Designing a minibinder against the CRISPR protein Cse2/CasB

The target is the type I-E CRISPR-associated protein Cse2/CasB from the FCB group.

Target sequence: MQHNSLLNAVESWRQWLHSDHGDRGARARLKRCESVFDALLEPETHRLIASVHGNYVPEQKLAILALVLARVENTANYPTFADALGLTREGTIPTGDARPRLSPMRFSTLLRASEDADEFARALRRALAILGDTRFNVRRFIGDVLFFTDQTRQKWTFEYYHTRRADATEDTQPQEETQL

Starting binder sequence: MTKEEKKKKIKEYEDQLSALNQAENQFIDGLEKSLAKAKSEKAKKAIEKRRKKGDKKFGEKFKKILKKKHEVEQAE

Modelled complex:
């Protein structure tokens, strides 16, 4: 029995999809999908679903990830997805007249789109297109999308605006004592 | 179970999953900080052992909560 984290399994599927063992035709077909249903017609989506079998993850969420991760070849530890969207094209925090890569209006639309799977996938893809080759922390992105709640939306606003949260302390210890 | 009770339970599980996701992120951050300070192969091996143990624990917690949420979703 494999004891990998759920998020590690999804990340491994992404890496497989973009590896030399992946099928370039499969990536192209996933990129052409326009809906969750289109993604569910693709065998690679079912490979993802199978890789997390027994975890009770909603297939709709996995289909959204298939649609989105087909466009995400690389990962970095920093920035997060929302953080990256809030940076300028030069990769700096906007000041004065400088603008973030994704406008505040479009960012707000993205957060509101998350209640409909097809709208959410479309909004995520548009944000990815704006980021282009900018790398971000894909593993955290996967977790945020799978478990996207009001708490996640709030967290993304602080990342997007690069705002230090009131309950955060500099160089603080890990939150290990807050186990579920 | 009433429709309102079902919705409330599902939301509670979703909030727990989001919190668990954040807890796992904090765990990984702690491992990365420890790894940056590690000066010996022995220290690095100990950190990797902690990572594997944590991956198993978080994986089991995610699975348990997701199963409970699924059962509520299937309830009439």
């Amino acid at each position: 029995m494999q004891h990998n984290s759920l998020l590690n399994a999804v990340e491994s599927w992404r890496q497989w999809l973009h590896s030399d063992h992946g099928d370039r035709g499969a990536r192209a077909r996933l990129k052409r999908c326009e809906s969750v249903f289109d993604a569910l017609l693709e065998p690679e989506t079912h490979r993802l679903i199978a890789s997390v079998h027994g975890n009770y993850v909603p297939e709709q969420k996995l289909a959204i990830l298939a649609l989105v991760l087909a466009r995400v070849e690389n990962t970095a530890n920093y920035p997060t997805f929302a953080d990256a969207l809030g940076l300028t094209r030069e990769g700096t925090i906007p000041t004065g007249d400088a603008r973030p890569r994704l406008s505040p209006m479009r960012f707000s639309t993205l957060l509101r789109a998350s209640e409909d799977a097809d709208e959410f996938a479309r909004a995520l893809r548009r944000a990815l297109a704006i980021l282009g080759d900018t790398r971000f922390n894909v593993r955290r992105f996967i977790g945020d999308v799978l478990f996207f709640t009001d708490q996640t939306r709030q967290k993304w606003t602080f990342e997007y605006y690069h705002t230090r949260r009131a309950d955060a302390t500099e160089d603080t210890q890990p939150q290990e004592e807050t186990q579920l | 179970m009433t429709k309102e009770e079902k919705k409330k339970k599902i939301k509670e599980y979703e909030d727990q999953l989001s919190a668990l996701n954040q807890a796992e992120n904090q765990f990984i951050d702690g491992l990365e900080k420890s790894l940056a300070k590690a000066k010996s192969e022995k220290a690095k091996k100990a950190i990797e052992k902690r990572r594997k143990k944590g991956d198993k624990k978080f994986g089991e917690k995610f699975k348990k909560i997701l199963k409970k949420k699924h059962e509520v979703e299937q309830a009439e």

All structures and binding outcomes here are computed predictions, and none comes from an assay.

1. What happens when the binder's second helix takes Asp55 to Ile and Phe62 to His? Result: The mutant ranks far worse than its parent, the starting design, and has no reliable pose. Asp55 hydrogen-bonds to target Asn8, which an Ile side chain cannot do, and Phe62 rests on target Phe147, where His would be more polar. Either could be responsible.

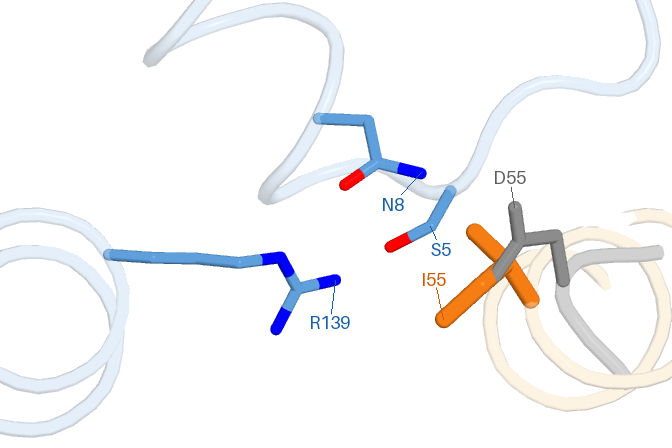
Asp55 to Ile, overlaid on the parent's pose near target Ser5, Asn8 and Arg139, with the old side chain gray, the new one orange and target residues blue. Dashes in these pictures mark polar contacts in a single prediction; the text follows the consensus of the predictions, so the two can differ.

2. How does Asn25 to Arg, in the binder's first helix, fare? Result: Predicted affinity is far lower, and the binder's placement becomes uncertain. The parent's Asn25 lies against target Arg140, so a long, positive side chain probably brings crowding or repulsion.

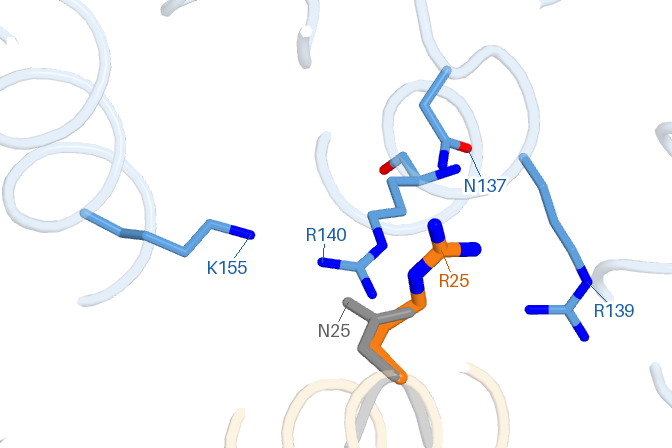
Asn25 to Arg, overlaid on the parent's pose near target Arg139 and Arg140.

3. What do Ile28 to Asp and Gly30 to Phe do in the first helix? Result: The mutant ranks worse. Ile28 packs against target Arg139, whereas Asp28 forms a salt bridge with it. Position 30 makes no lasting contact either way, and binder Leu66 gains packing on target Phe147. An exposed salt bridge may not repay the lost nonpolar contact, though Phe30 could also contribute.

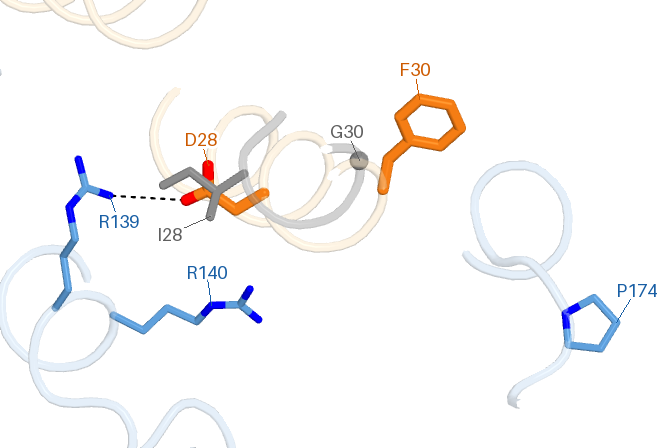
Ile28 to Asp and Gly30 to Phe, with target Arg139, Arg140 and Pro174.

4. What if Ile28 to Asp is paired with Gln26 to Ala, in the same helix? Result: This combination underperforms in silico by a wide margin. Asp28 again bridges to target Arg139, while neither Gln26 nor Ala26 holds a target contact. Suspicion falls on the shared Asp28, although it is never tested alone and the contacts do not explain the larger drop.

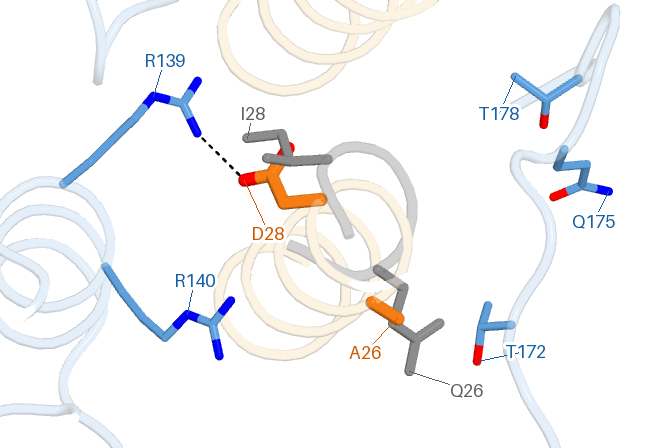
Ile28 to Asp and Gln26 to Ala, with target Arg139, Arg140 and Gln175.

5. How does the first helix respond to Leu17 to Met and Leu20 to Phe? Result: The pair is predicted to be very harmful. Met17 lies on target Phe147 just as Leu17 does, and position 20 has no stable target contact before or after. The contacts leave this loss unexplained.

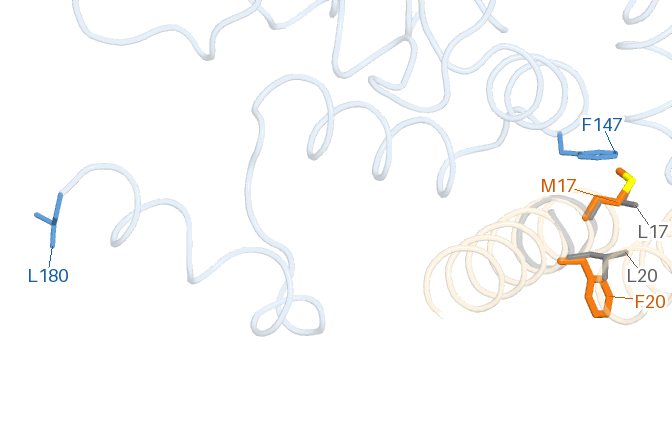
Leu17 to Met and Leu20 to Phe, with target Phe147 and Leu180.

6. What is the effect of Gln16 to His with Gly30 to Asp, both in the first helix? Result: The mutant ranks about level with the parent, which is kept. Neither position consistently engages the target in either design, which plausibly explains the tolerance.

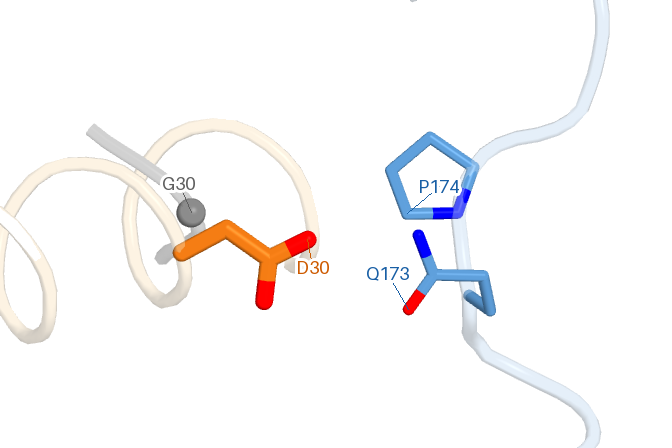
Gly30 to Asp, with target Gln173 and Pro174.

7. What follows from Ser18 to His and Asn21 to Lys in the first helix? Result: The design ranks far worse, with no dependable binding mode. In the parent, Ser18 hydrogen-bonds to target Thr149 and Thr152, while Asn21 nestles against target Gly143 and Phe147 and hydrogen-bonds to Asp144. Larger side chains may not fit these close polar contacts, but their effects cannot be separated.

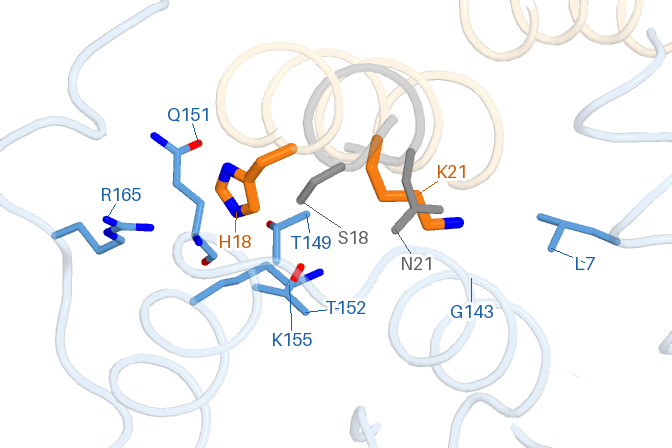
Asn21 to Lys and Ser18 to His, with target Gly143, Thr149 and Thr152.

8. How do Gly59 to Ser and Lys67 to Ile perform in the second helix? Result: Predicted affinity falls sharply. Gly59 grazes target Ser5, and Ser59 grazes both Asn4 and Ser5. Ile67 keeps the contact of Lys67 with target Tyr56. However, binder Asp55 loses its hydrogen bond to target Asn8, and binder Leu66 leaves Tyr56, suggesting that one or both substitutions unsettle this helix.

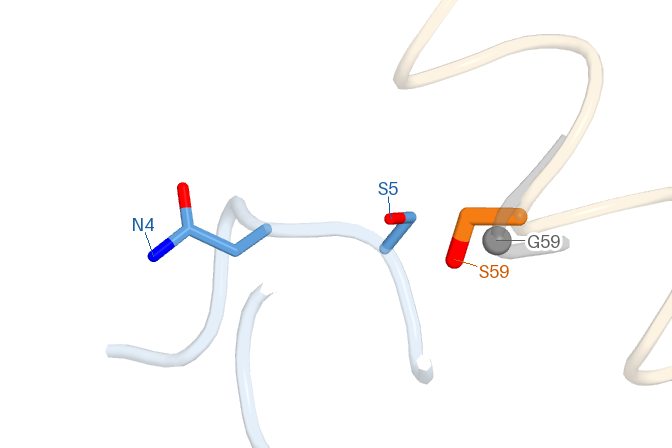
Gly59 to Ser, with target Asn4 and Ser5.

9. What about Lys67 to Ile alongside Asn21 to Ser in the first helix? Result: The mutant underperforms badly in silico and cannot be placed with confidence. Ser21 may be too short to match the contacts of Asn21 with target Gly143, Asp144 and Phe147. Yet Ile67, replacing a Lys that lies on target Tyr56, also appears in mutant 8 and could share the blame.

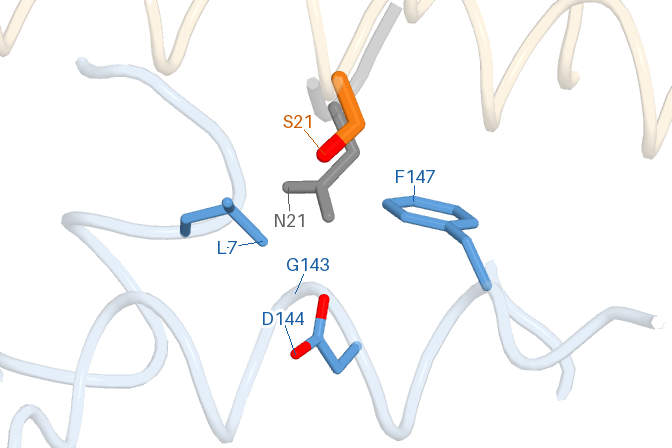
Asn21 to Ser, overlaid on the parent's pose near target Gly143, Asp144 and Phe147.

10. What does Leu17 to Glu do in the first helix? Result: The mutant ranks better and becomes the parent. Glu17 packs on target Phe147 as Leu17 does, presumably through its methylene groups. Elsewhere, binder Arg51 approaches the like-charged target Arg139, and binder Leu66 loses target Tyr56. These changes do not account for the gain, but the position evidently accepts a charged side chain.

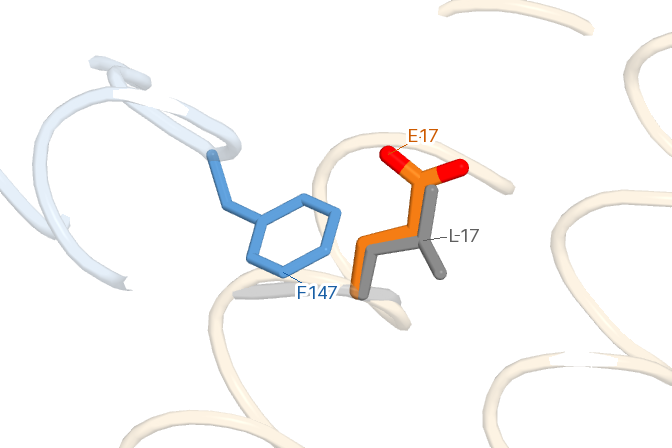
Leu17 to Glu, with target Phe147.

11. With Glu17 in place, how does Gln22 to Glu in the first helix fare? Result: It is predicted to be harmless but no real help, so the parent stays. Glu22 keeps the packing of Gln22 on target Lys155 and adds a salt bridge to it, but also sits near the negative target Asp144. Attraction and repulsion may cancel. Binder Asp55 also picks up target Ser5.

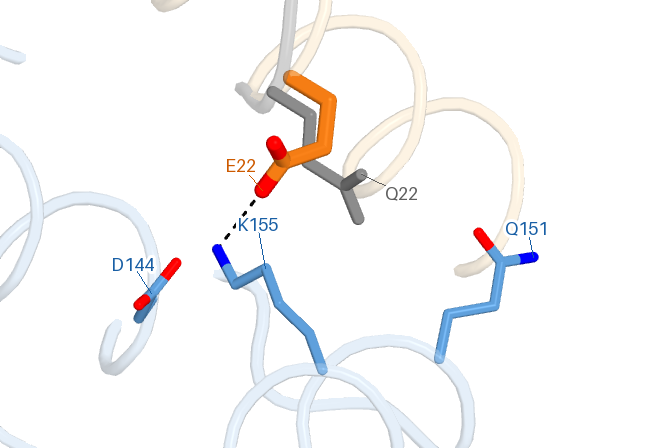
Gln22 to Glu, with target Asp144, Gln151 and Lys155.

12. What comes of Lys11 to Ser and Asn25 to Trp in the first helix? Result: Predicted affinity is much lower, and no convincing pose emerges. The parent's Lys11 only brushes target Asp150, while Asn25 packs on target Arg140. Together with mutant 2, this suggests that position 25 has little room for bulk, although Ser11 is not cleared.

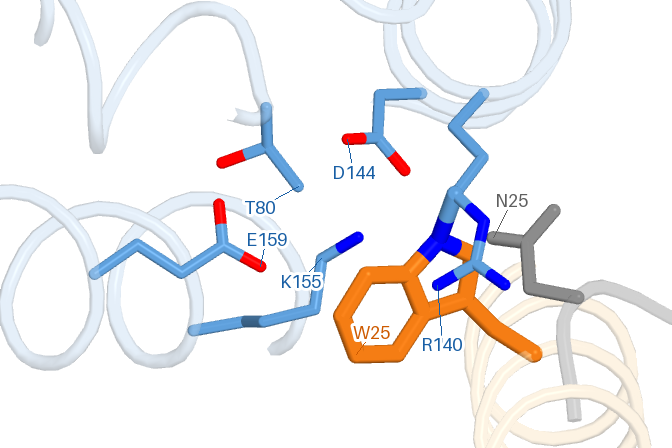
Asn25 to Trp, with target Arg140, Asp144 and Lys155.

13. How does the first helix take Glu24 to Leu and Asp29 to Thr? Result: The mutant ranks far below the parent, and its pose is unresolved. Glu24 forms a salt bridge with target Arg139, and Asp29 with target Arg140. Neutral side chains can make neither, a likely reason for the drop, though the individual costs are unknown.

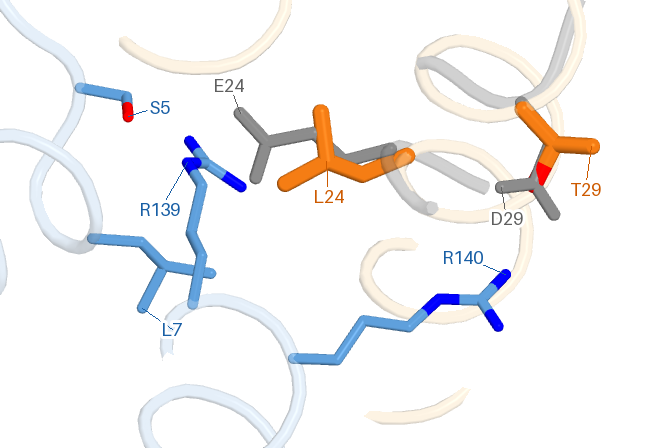
Glu24 to Leu and Asp29 to Thr, overlaid on the parent's pose near target Arg139 and Arg140.

14. What happens with Leu66 to Asn in the second helix? Result: This substitution is predicted to be strongly harmful. Leu66 rests on target Asn55, whereas Asn66 packs on target Tyr56 and hydrogen-bonds to its backbone. The binder shifts, gaining contacts with target His3 and the Phe147 backbone, but binder Asn21, Glu24 and Asp55 lose their links to target Asp144, Arg139 and Asn8, respectively. The new bonds appear to cost more than they return.

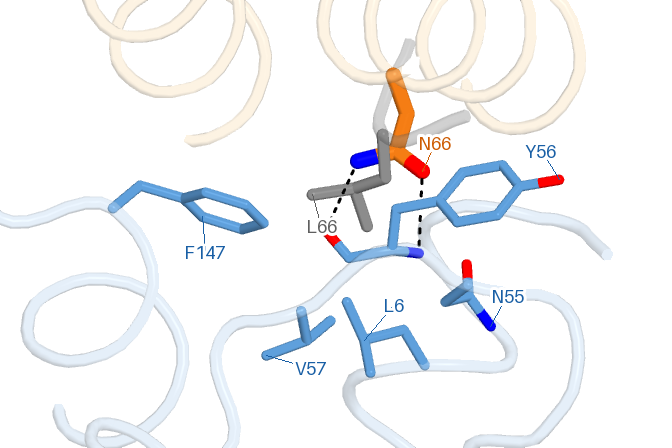
Leu66 to Asn, with target Asn55, Tyr56 and Phe147.

15. What is the effect of Glu32 to Asn in the first helix? Result: The mutant ranks much worse. Glu32 just reaches target Asn77, and Asn32 has no persistent contact. Binder Ser18 trades packing on target Thr149 for a hydrogen bond to the Phe147 backbone, binder Glu14 meets Thr149, and binder Arg51 leaves target Arg139. These small changes do not explain so large a loss, though Asn does favor a helix less than Glu.

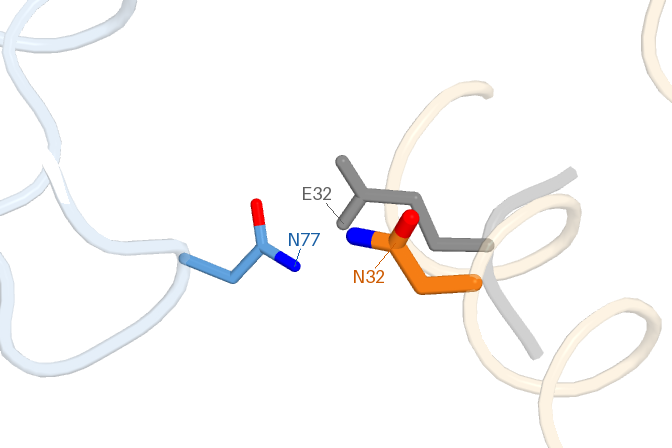
Glu32 to Asn, with target Asn77.

16. What if Gln22 to Glu is combined with Lys63 to Arg in the second helix? Result: The mutant outperforms the parent in silico, and both substitutions are kept. Glu22 again bridges to target Lys155 while lying near Asp144. Arg63 retains the packing of Lys63 on target Asn55 and adds a hydrogen bond to it. The pose shifts, with binder Asp55 meeting target Ser5 and binder Leu66 regaining target Tyr56. Since Glu22 alone makes little difference, Arg63 probably supplies the gain, by itself or in concert with Glu22.

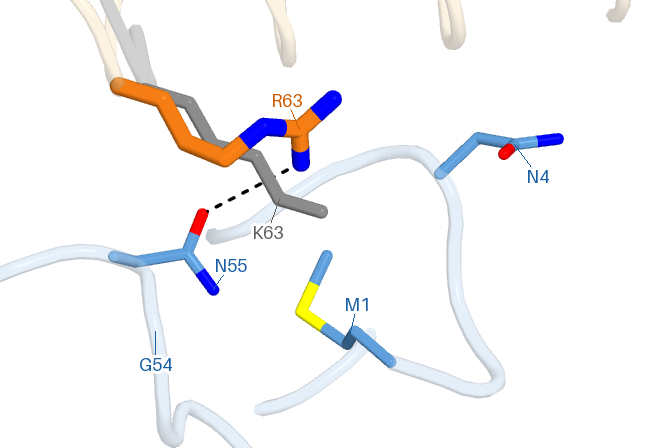
Lys63 to Arg, with target Asn4, Gly54 and Asn55.

The best design overall is mutant 16, carrying Leu17 to Glu, Gln22 to Glu and Lys63 to Arg. It ranks better than the starting design, and its interface is predicted with confidence.

Final binder sequence: MTKEEKKKKIKEYEDQESALNEAENQFIDGLEKSLAKAKSEKAKKAIEKRRKKGDKKFGEKFRKILKKKHEVEQAE

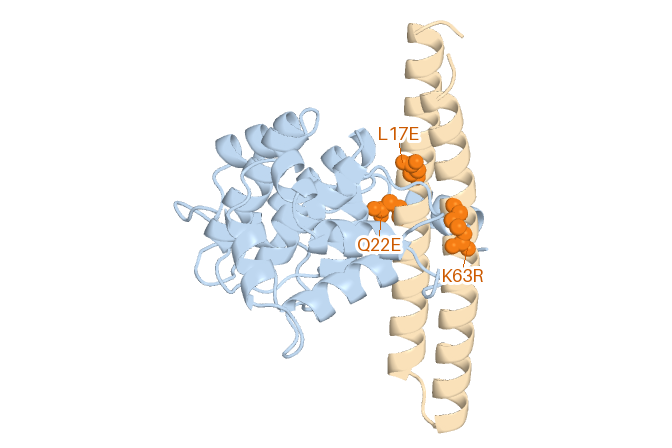
The final complex, with the target pale blue, the binder pale orange and side chains that differ from the start as orange spheres.

Along the binder's first helix, the predictions favor acidic residues at 24 and 29 facing target Arg139 and Arg140, with compact Asn25 and nonpolar Ile28 packed against those arginines. They favor small polar residues at 18 and 21, reaching target Thr149 and Asp144. Target Phe147 is covered by binder Glu17, Asn21 and Phe62, while position 22 accepts Gln or Glu opposite target Lys155.

Along the second helix, the favored arrangement has Asp55 hydrogen-bonded to target Asn8, Arg63 to target Asn55, and Leu66, Lys67 and His70 against the loop residue Tyr56 of the target.

The clearest substitutions to avoid, each predicted to be harmful alone, are Arg at 25 and Asn at 32 or 66. Paired substitutions also caution against Trp25, Asp28, Ile67, replacing Asn21, and neutralizing 24 and 29 together. A new salt bridge or hydrogen bond does not by itself raise predicted affinity, so weigh it against the contacts it displaces.